# Side-chain changes in a minibinder against a phytoene/squalene synthase family protein

A helical surface that mixes hydrocarbon with charge poses a problem of compromise. A partner has to cover the greasy side chains closely, yet avoid stripping water from charged ones without offering something in return. The target here was such a surface, on a phytoene/squalene synthase family protein from Flavobacteriales, and the sequence used may be just one domain. All structures and binding outcomes below were computed, and none was measured.

Target sequence: MKEIFDIVSYRSSEITTKLYSTSFSLGIKALDRELHKPIYAIYGFVRLADEIVDTFHNFDKETLLSKFKHDTHESIKDKISLNPILNSFQDVVNSYNIDLDLVDTF

Starting binder, 82 residues: NDEEEEEEEEIEFDRKLMRLLKTIKEKVRKNKEEVRRARQEEEEDEEEEEEAEEIYRELVRKALQQIFQVAFDFVFRRRRRQ

The predicted pose of the binder on its target:
């Protein structure tokens, strides 16, 4: 069910956030609960992008980034992605009207 | 030296994000106090309550945008150094 997949997507972003930064994750918890999931989704997206740029040394970074950028735009347009990190990100972008200029800058 | 520089960049990145979260928390607290005060003083004025709620929604949008900007700039800064 899509509802369950959206839950999985936001939990994936939360896990990603907590694995990359304990201090930021604790800082998020100090905010009102309604802000937790959107911030997890944005941070998880950025950290996935950072992995492509900085961590995947043995892979064709240019091709991975191009695909990632394409998939990001398609997910926002389609309002869904099979990539859980992109799925929660697109939901936040579409729900909060986040400016897409940064996504185009990749 | 490059390892030390990368560690310092991560620490500064975390510090910048923590400062941003603290700023966001304070702005949200002030907005909620304003909403509460408006409801208390102007129970008969729905228009002022609606305006405060719209300000809250815009505050949330801007906060998410700023977090996105700060994190994205970190990725670009590291990429430019490589």
């Amino acid at each position: 069910m899509k509802e369950i997949f959206d839950i999985v997507s936001y939990r994936s972003s939360e896990i990603t956030t907590k694995l990359y930064s304990t201090s930021f994750s604790l800082g998020i918890k100090a905010l009102d609960r309604e802000l937790h999931k959107p911030i997890y989704a944005i941070y998880g997206f950025v950290r996935l992008a950072d992995e492509i740029v900085d961590t995947f040394h043995n892979f064709d970074k240019e091709t991975l980034l191009s695909k990632f950028k394409h998939d990001t735009h398609e997910s926002i347009k389609d309002k869904i992605s099979l990539n859980p990190i992109l799925n929660s990100f697109q939901d936040v972008v579409n729900s909060y009207n986040i400016d897409l200029d940064l996504v185009d800058t990749f | 030296n490059d390892e030390e520089e990368e560690e310092e960049e991560e620490i500064e990145f975390d510090r910048k994000l923590m400062r941003l979260l603290k700023t966001i928390k304070e702005k949200v607290r002030k907005n909620k106090e304003e909403v509460r005060r408006a409801r208390q003083e102007e129970e008969e004025d729905e228009e002022e309550e609606e305006e405060a709620e719209e300000i809250y929604r815009e505050l949330v949008r801007k906060a998410l945008q700023q977090i996105f900007q700060v994190a994205f700039d970190f990725v670009f800064r590291r990429r430019r150094r490589q």

Each variant was made from the baseline, the best design up to that point, and compared with it. Changed residues always belong to the binder, and the target's are marked as such. The starting binder had no reliably predicted position on the target, so its contacts could not be assigned.

## Variant 1: Lys25Glu, Leu64Glu, Phe72Leu

Lys25 lay in the binder's first helix, and Leu64 and Phe72 in its second. The predicted verdict on changing them was destabilizing for binding. The binder still lacked a dependable pose, so no contact could explain the decline.

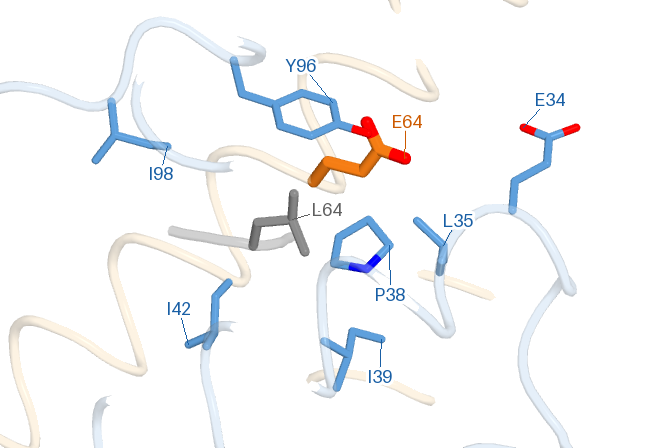
Leu64Glu is shown near target Pro38, Ile39, Ile42 and Tyr96, with the old side chain gray, the new one orange and target residues blue. Dashes in these pictures mark polar contacts in a single prediction; some don't hold up in repeat predictions, and the text doesn't count them.

## Variant 2: Leu17Met, Tyr56Arg, Arg61His, Arg79Lys

Leu17 sat in the first helix and the other three in the second, none with known partners. Predicted binding went down. The binder's placement stayed uncertain, and the cause with it.

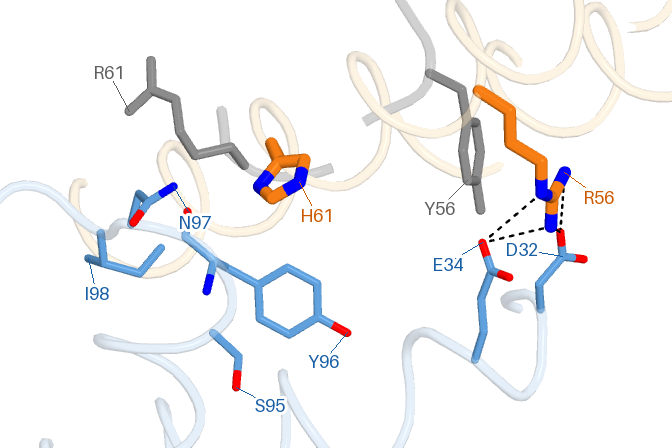
Arg61His and Tyr56Arg are shown with target Asp32, Glu34, Tyr96 and Asn97.

## Variant 3: Met18Leu, Gln65Trp, Phe72Asp, Arg78Tyr

Met18 changed in the first helix, while the second gained two aromatic groups and traded Phe72 for an acid. The binder was expected to bind less tightly. No trustworthy interface emerged to show why.

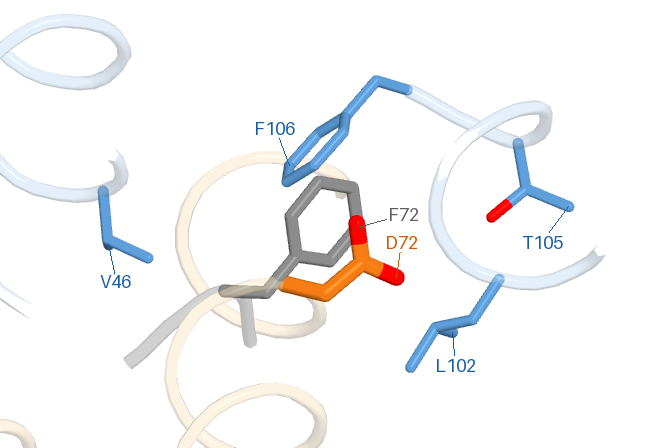
Phe72Asp is shown with target Val46, Leu102, Thr105 and Phe106.

## Variant 4: Lys32Arg, Arg61Phe, Phe68Leu

This set kept the charge at 32 in the first helix, removed it at 61 in the second and shrank Phe68. Grafting it onto the baseline loosened the predicted grip. The pose remained unresolved, leaving no contacts to interpret.

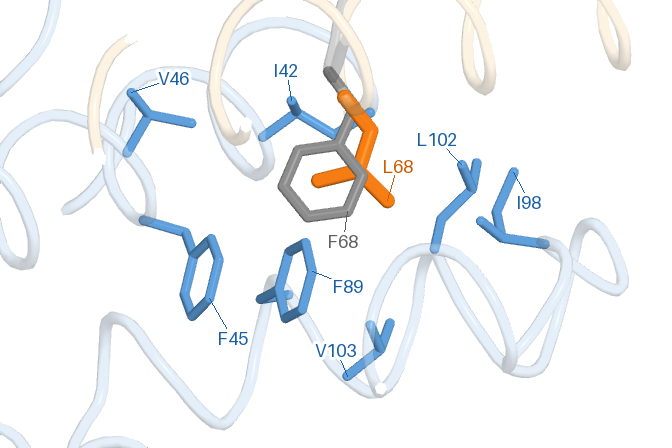
Phe68Leu is shown among target Ile42, Phe45, Phe89 and Leu102.

## Variant 5: Leu64Glu, Arg78Asp, Arg79Glu

Acids replaced a leucine and two arginines in the second helix. Taken as a set, they gave a binder predicted to hold less tightly than the baseline. Without a credible pose, the loss could not be traced to any one of the new charges.

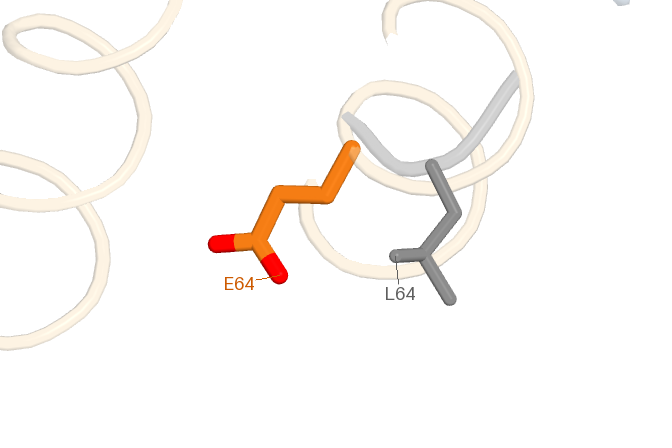
Leu64Glu is shown with the old binder laid onto the new pose and no target residue close enough to draw.

## Variant 6: Phe13Tyr, Leu64Ala, Phe68Leu, Gln82Glu

Phe13 in the first helix gained a hydroxyl, Leu64 and Phe68 in the second shrank, and terminal Gln82 became acidic. The prediction marked this as probably a worse binder. It too could not be placed with confidence, and the starting design remained the baseline.

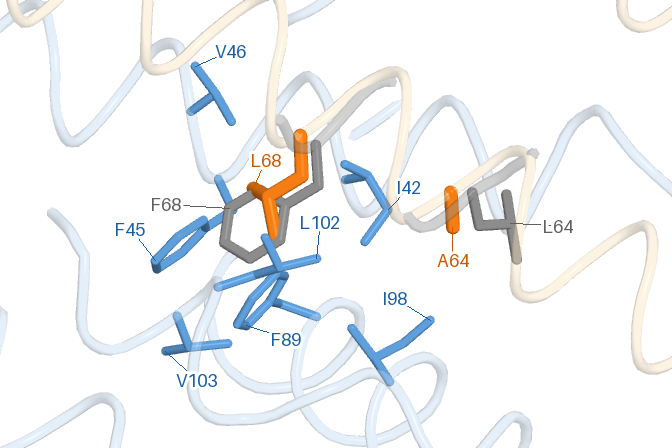
Phe68Leu and Leu64Ala are shown with target Ile42, Phe45, Val46 and Ile98.

## Variant 7: Glu6Arg, Phe72Thr, Gln82Asn

These changes reversed the charge of Glu6 in the first helix, removed the ring of Phe72 and shortened Gln82. The predicted verdict was strongly stabilizing for binding, and all three were carried forward.

A well-defined pose appeared. Arg6 formed a salt bridge with target Asp54 and hydrogen-bonded to its backbone. Thr72 rested against target Phe106, and Asn82 hydrogen-bonded to target Asp54 and the backbone of Val53. Swapping an acid for a base beside an aspartate plausibly helped, as might a smaller residue at 72, but their shares could not be separated.

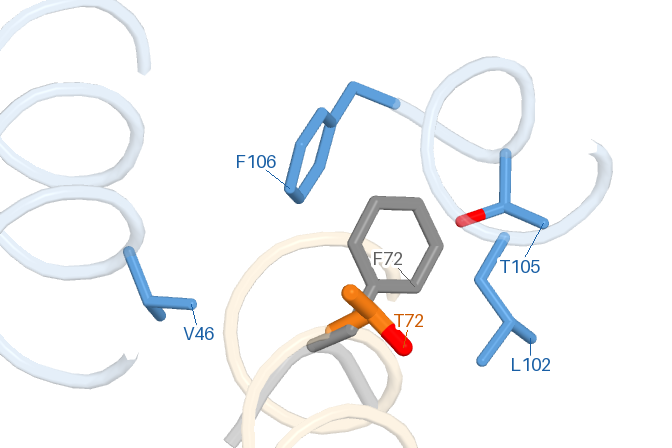
Phe72Thr is shown with target Val46, Leu102, Thr105 and Phe106.

## Variant 8: Arg78Gln

Arg78, in the second helix, had formed salt bridges with target Asp50 and Asp54, despite lying near the like charge of target Arg47. With glutamine there, predicted binding fell steeply.

Gln78 still touched target Asp54 but could not pair with it ionically. Elsewhere Phe13, Arg61 and Val75 lost contact with target Arg47, Tyr96 and Phe106, respectively. This lone change suggested that positive charge near the acidic patch helped seat the whole binder.

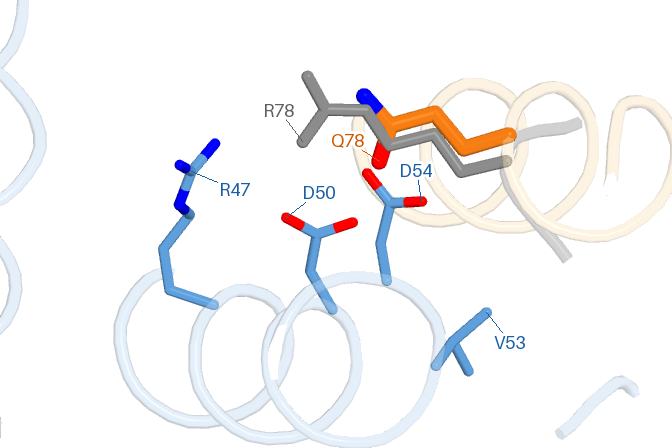
Arg78Gln is shown with target Arg47, Asp50, Val53 and Asp54.

## Variant 9: Arg6His, Leu17Met, Phe68Tyr

Arg6 had paired with target Asp54, and Leu17 had lain against target Phe24 and Tyr43. Phe68 had filled a hydrophobic pocket lined by target Ile42, Phe45, Val46, Phe89, Ile98, Leu102 and Val103. The variant was expected to bind far less tightly.

The defined pose was lost. Histidine is mostly uncharged at neutral pH, and a tyrosine hydroxyl is costly to bury among hydrocarbons, so either could have contributed.

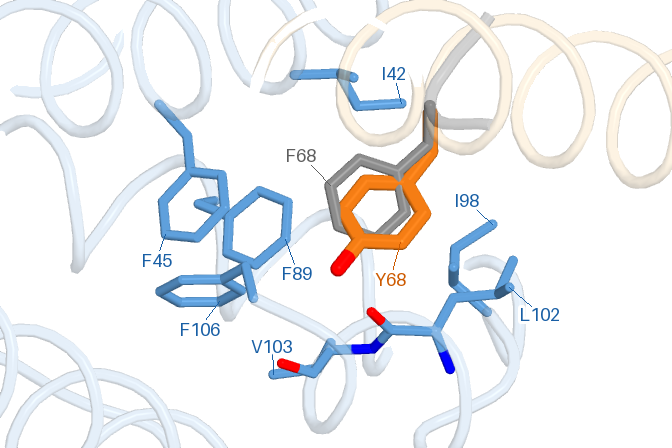
Phe68Tyr is shown among target Ile42, Phe45, Phe89 and Leu102.

## Variant 10: Leu21Phe, Phe68Trp, Phe74Glu

Leu21 had fitted against target Phe24, Gly27 and Ile28, Phe68 had occupied the pocket, and Phe74 had touched target Asp50. Adding these changes to the baseline greatly loosened its predicted grip.

No reliable pose survived. The larger rings may have crowded their sites, and Glu74 may have been repelled by target Asp50.

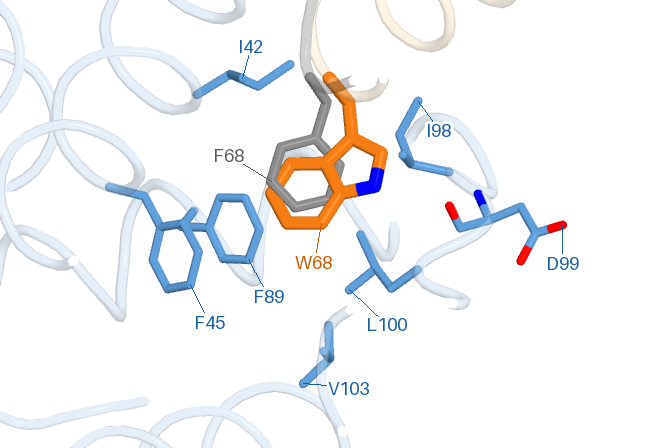
Phe68Trp is shown among target Ile42, Phe45, Phe89 and Ile98.

## Variant 11: Glu10Tyr, Leu64Phe, Val75Ile

Glu10, in the first helix, had made a salt bridge with target Arg47 while lying near target Asp50. Leu64 had contacted target Pro38, Ile39, Ile42 and Tyr96, and Val75 had met target Asp50, Val53 and Phe106. Together, the changes were predicted to bind much less tightly than the baseline.

Tyr10 lay against target Arg47 and hydrogen-bonded to target Asp50, but the salt bridge was gone. Phe64 added target Leu35, while Ile75 exchanged target Phe106 for Val46. The lost ion pair or the shifted packing at 75 may have outweighed the additions.

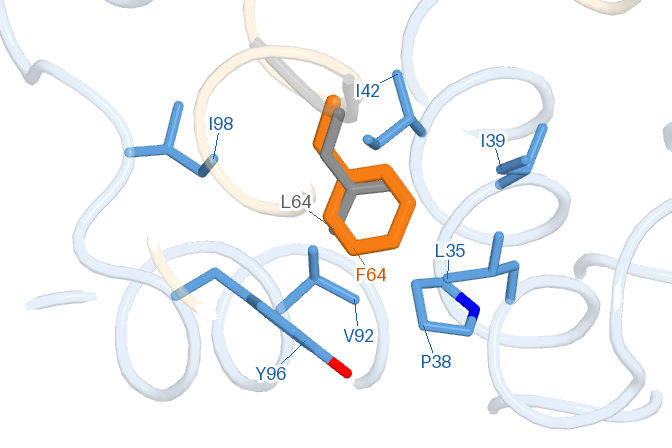
Leu64Phe is shown with target Leu35, Pro38, Ile39, Ile42 and Tyr96.

## Variant 12: Leu21Met

Leu21 had covered the spot on the target where Gly27 lies between Phe24 and Ile28. The methionine version was annotated as probably a far worse binder, and its pose could no longer be trusted. Branched leucine may have fitted this spot better than a flexible, linear chain, at least in this baseline, though no new contacts were available to confirm that.

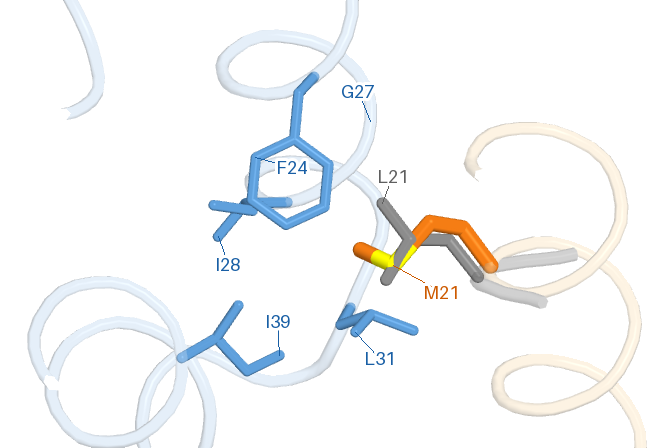
Leu21Met is shown with target Phe24, Gly27, Ile28 and Leu31.

## Variant 13: Phe13Leu, Leu64Phe, Arg78Lys

Phe13 had leaned on target Tyr43 and Arg47, Leu64 on the patch around target Ile42, and Arg78 on the acidic pair. The predicted verdict was roughly neutral for binding, and the baseline was retained.

Leu13 only grazed its partners, Phe64 again reached target Leu35, and Lys78 held no lasting contact. The salt bridges at 78 thus seemed dispensable in this combination. Lysine may have preserved a looser attraction that glutamine could not, or Phe64 may have compensated.

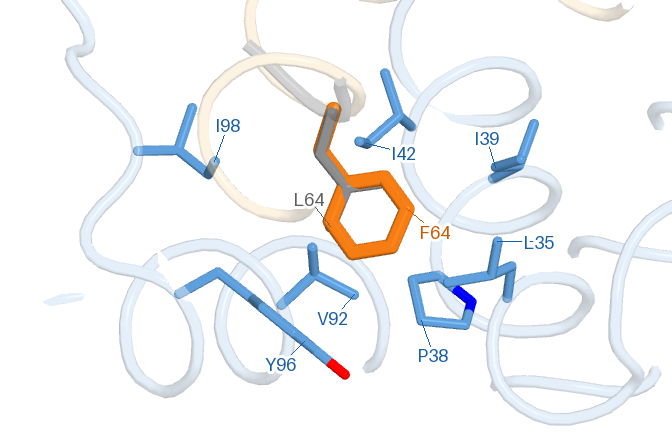
Leu64Phe is shown beside target Leu35, Ile39, Ile42 and Tyr96.

## Variant 14: Arg6Asn, Lys25Ile, Ile67Val

Arg6 had bridged to target Asp54, Lys25 had lain along target Leu31, and Ile67 in the second helix had touched target Ile39. Predicted binding dropped sharply, and the pose became uncertain. As in variant 9, losing the charge at 6 was a plausible cause, but it again came with other changes.

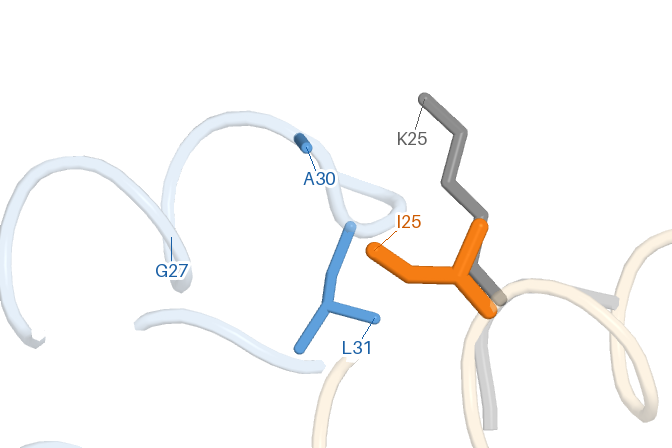
Lys25Ile is shown with target Gly27, Ala30 and Leu31.

## Variant 15: Glu44Asp

Glu44 sat in the loop between the binder's helices, with no persistent target contact. With aspartate there, the binder was expected to bind far more tightly, and this became the baseline.

Asp44 made no persistent contact either, so the interface did not explain the gain. Aspartate often suits turns and helix ends, and an effect on how the helices were presented was one possibility.

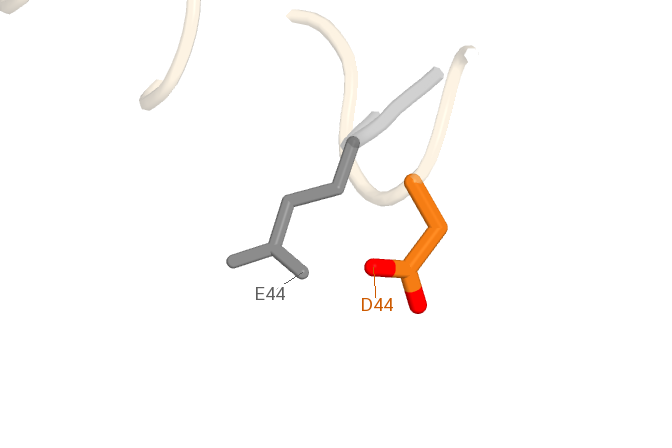
Glu44Asp is shown with the old binder laid onto the new pose and no target residue within drawing range.

## Variant 16: Asp14Glu, Phe68Leu, Phe76Ala, Arg79Lys

Asp14, in the first helix, had hydrogen-bonded to target Ser21. Phe68 had filled the pocket, and Phe76 had just brushed target Thr105. Arg79 had touched target Val53, Leu65 and Phe106 and paired with target Glu62, near target Lys69. Grafting on these changes improved the predicted grip, and all four were kept.

Glu14 hydrogen-bonded to target Ser23 instead. Leu68 retained target Ile42, Phe45, Phe89 and Leu102, Ala76 met target Phe106, and Lys79 kept target Val53 and Leu65 but lost the salt bridge. Nearby, Gln65 gained target Ile98 and Leu102, and Thr72 gained target Thr105. Smaller side chains may have let the second helix settle more snugly. Phe68Leu had also appeared in the weaker variants 4 and 6, so it could not be credited alone.

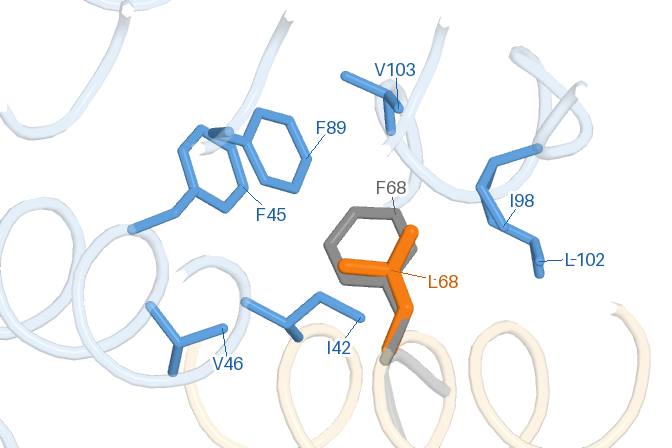
Phe68Leu is shown among target Ile42, Phe45, Phe89, Ile98 and Leu102.

## Variant 17: Leu21Met, Arg61Ala, Leu64Phe, Thr72Ser

Leu21 had covered the target's Gly27 spot, and Arg61 had hydrogen-bonded to the backbone of target Tyr96 and Asn97. Leu64 had touched target Pro38, Ile42 and Tyr96, and Thr72 had met target Thr105 and Phe106. The combination was predicted to bind about as tightly as the baseline and was not adopted.

Met21 kept only target Phe24, and Ala61 touched target Tyr96 without the hydrogen bonds. Phe64 added target Leu35 and Ile39, while Ser72 hydrogen-bonded to target Thr105. Met18 and Ile24 picked up target Gly27 and Leu31, whereas Val75 lost several partners. Gains may have balanced losses, and the cost of Leu21Met appeared to depend on context.

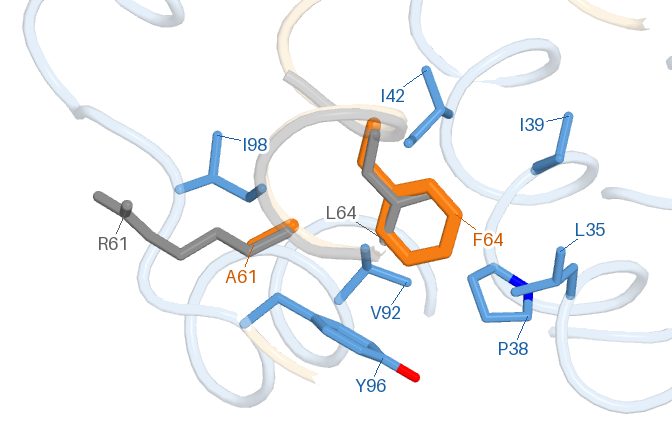
Leu64Phe and Arg61Ala are shown with target Leu35, Ile39, Ile42 and Tyr96.

## Variant 18: Phe13Gln, Leu21Asp, Lys32Tyr, Ile67Tyr

Phe13 had contacted target Tyr43 and Arg47, Leu21 the patch around target Phe24, and Ile67 target Ile39. Lys32 had formed salt bridges with target Asp32 and Glu34. The prediction marked this as probably a much worse binder.

Gln13 scarcely reached target Arg47, Asp21 shifted to target Leu31, and Tyr32 found no stable partner. Tyr67 spread over target Phe24, Ile39 and Ile42, and Arg6 gained a salt bridge with target Glu51. Those additions probably could not repay a charge placed against hydrocarbon and the lost ion pairs at 32.

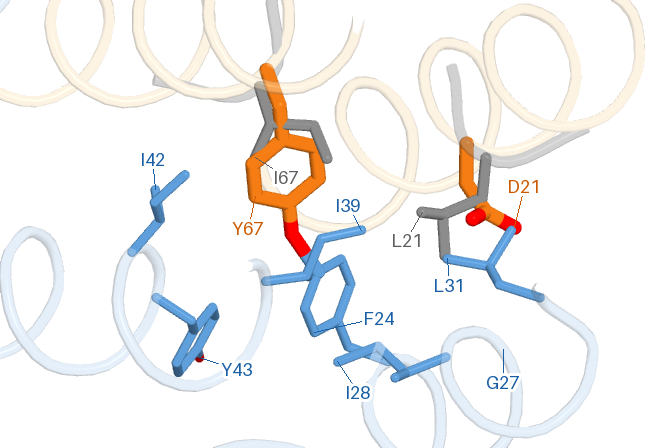
Leu21Asp and Ile67Tyr are shown with target Phe24, Ile28, Leu31 and Ile39.

## Variant 19: Glu10Gln, Ile24Thr, Lys32Phe, Phe74Trp

Glu10 had paired with target Arg47, and Lys32 with target Asp32 and Glu34. Ile24 had skimmed target Leu35, and Phe74 had touched target Asp50. The predicted verdict was destabilizing for binding.

Gln10 and Thr24 made only glancing contact, and Phe32 made none that lasted. Trp74 extended onto target Val46 and Arg47, while Glu14 lost its hydrogen bond to target Ser23. The broader ring apparently did not make up for the missing salt bridges.

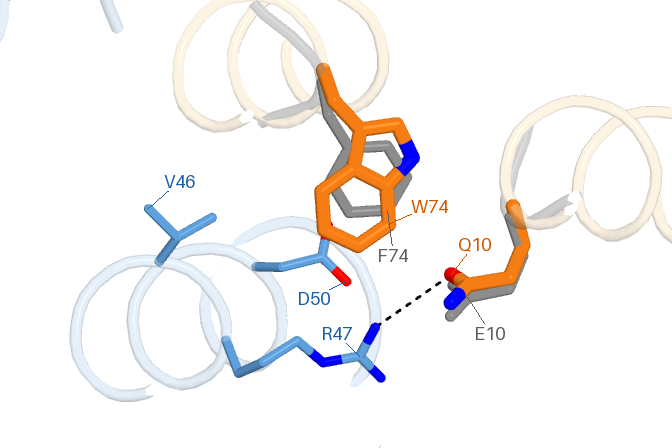
Phe74Trp and Glu10Gln are shown with target Val46, Arg47 and Asp50.

## The final design

Variant 16 was the best overall, with a confidently modelled interface and far stronger predicted binding than the start. It carried Glu6Arg, Asp14Glu, Glu44Asp, Phe68Leu, Phe72Thr, Phe76Ala, Arg79Lys and Gln82Asn.

Final sequence: NDEEEREEEEIEFERKLMRLLKTIKEKVRKNKEEVRRARQEEEDDEEEEEEAEEIYRELVRKALQQILQVATDFVARRKRRN

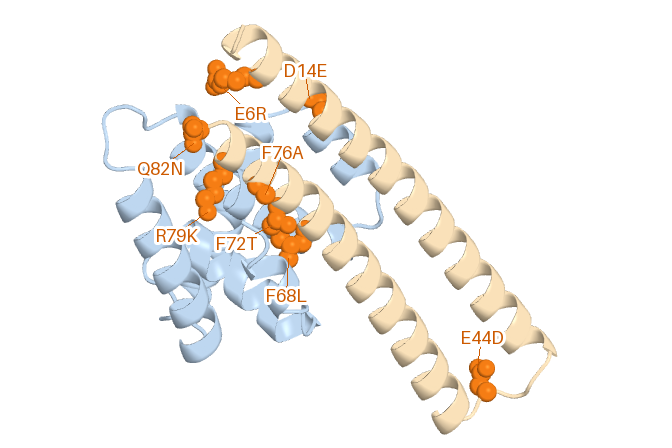
The whole final complex is shown with the target pale blue, the binder pale orange and side chains that differ from the start as orange spheres.

## What this target wants from a binder

The predictions favored two helices presenting a hydrophobic center. In the first, Phe13, Leu17, Met18 and Leu21 covered the region of target Phe24 and Tyr43, with leucine the safest choice at 21. In the second, Leu64, Ile67 and Leu68 covered target Ile39, Ile42 and the adjoining pocket. Leucine or phenylalanine served at 64 and 68, and small residues at 72, 75 and 76 accompanied the best fit around target Phe106.

Around that center, the predictions favored matched charges: Arg6 and a basic residue at 78 toward the target's Asp50 and Asp54 patch, Glu10 toward target Arg47, and Lys32 toward target Asp32 and Glu34. Aspartate was preferred at loop position 44, for reasons the contacts did not reveal.

They disfavored variants that neutralized those charges, put an acid at 21 or 74, or placed tyrosine or tryptophan at 68. Most of that evidence came from combined changes, with only Arg78Gln, Leu21Met and Glu44Asp tested singly. Added bulk and broader contact did not reliably improve predicted binding.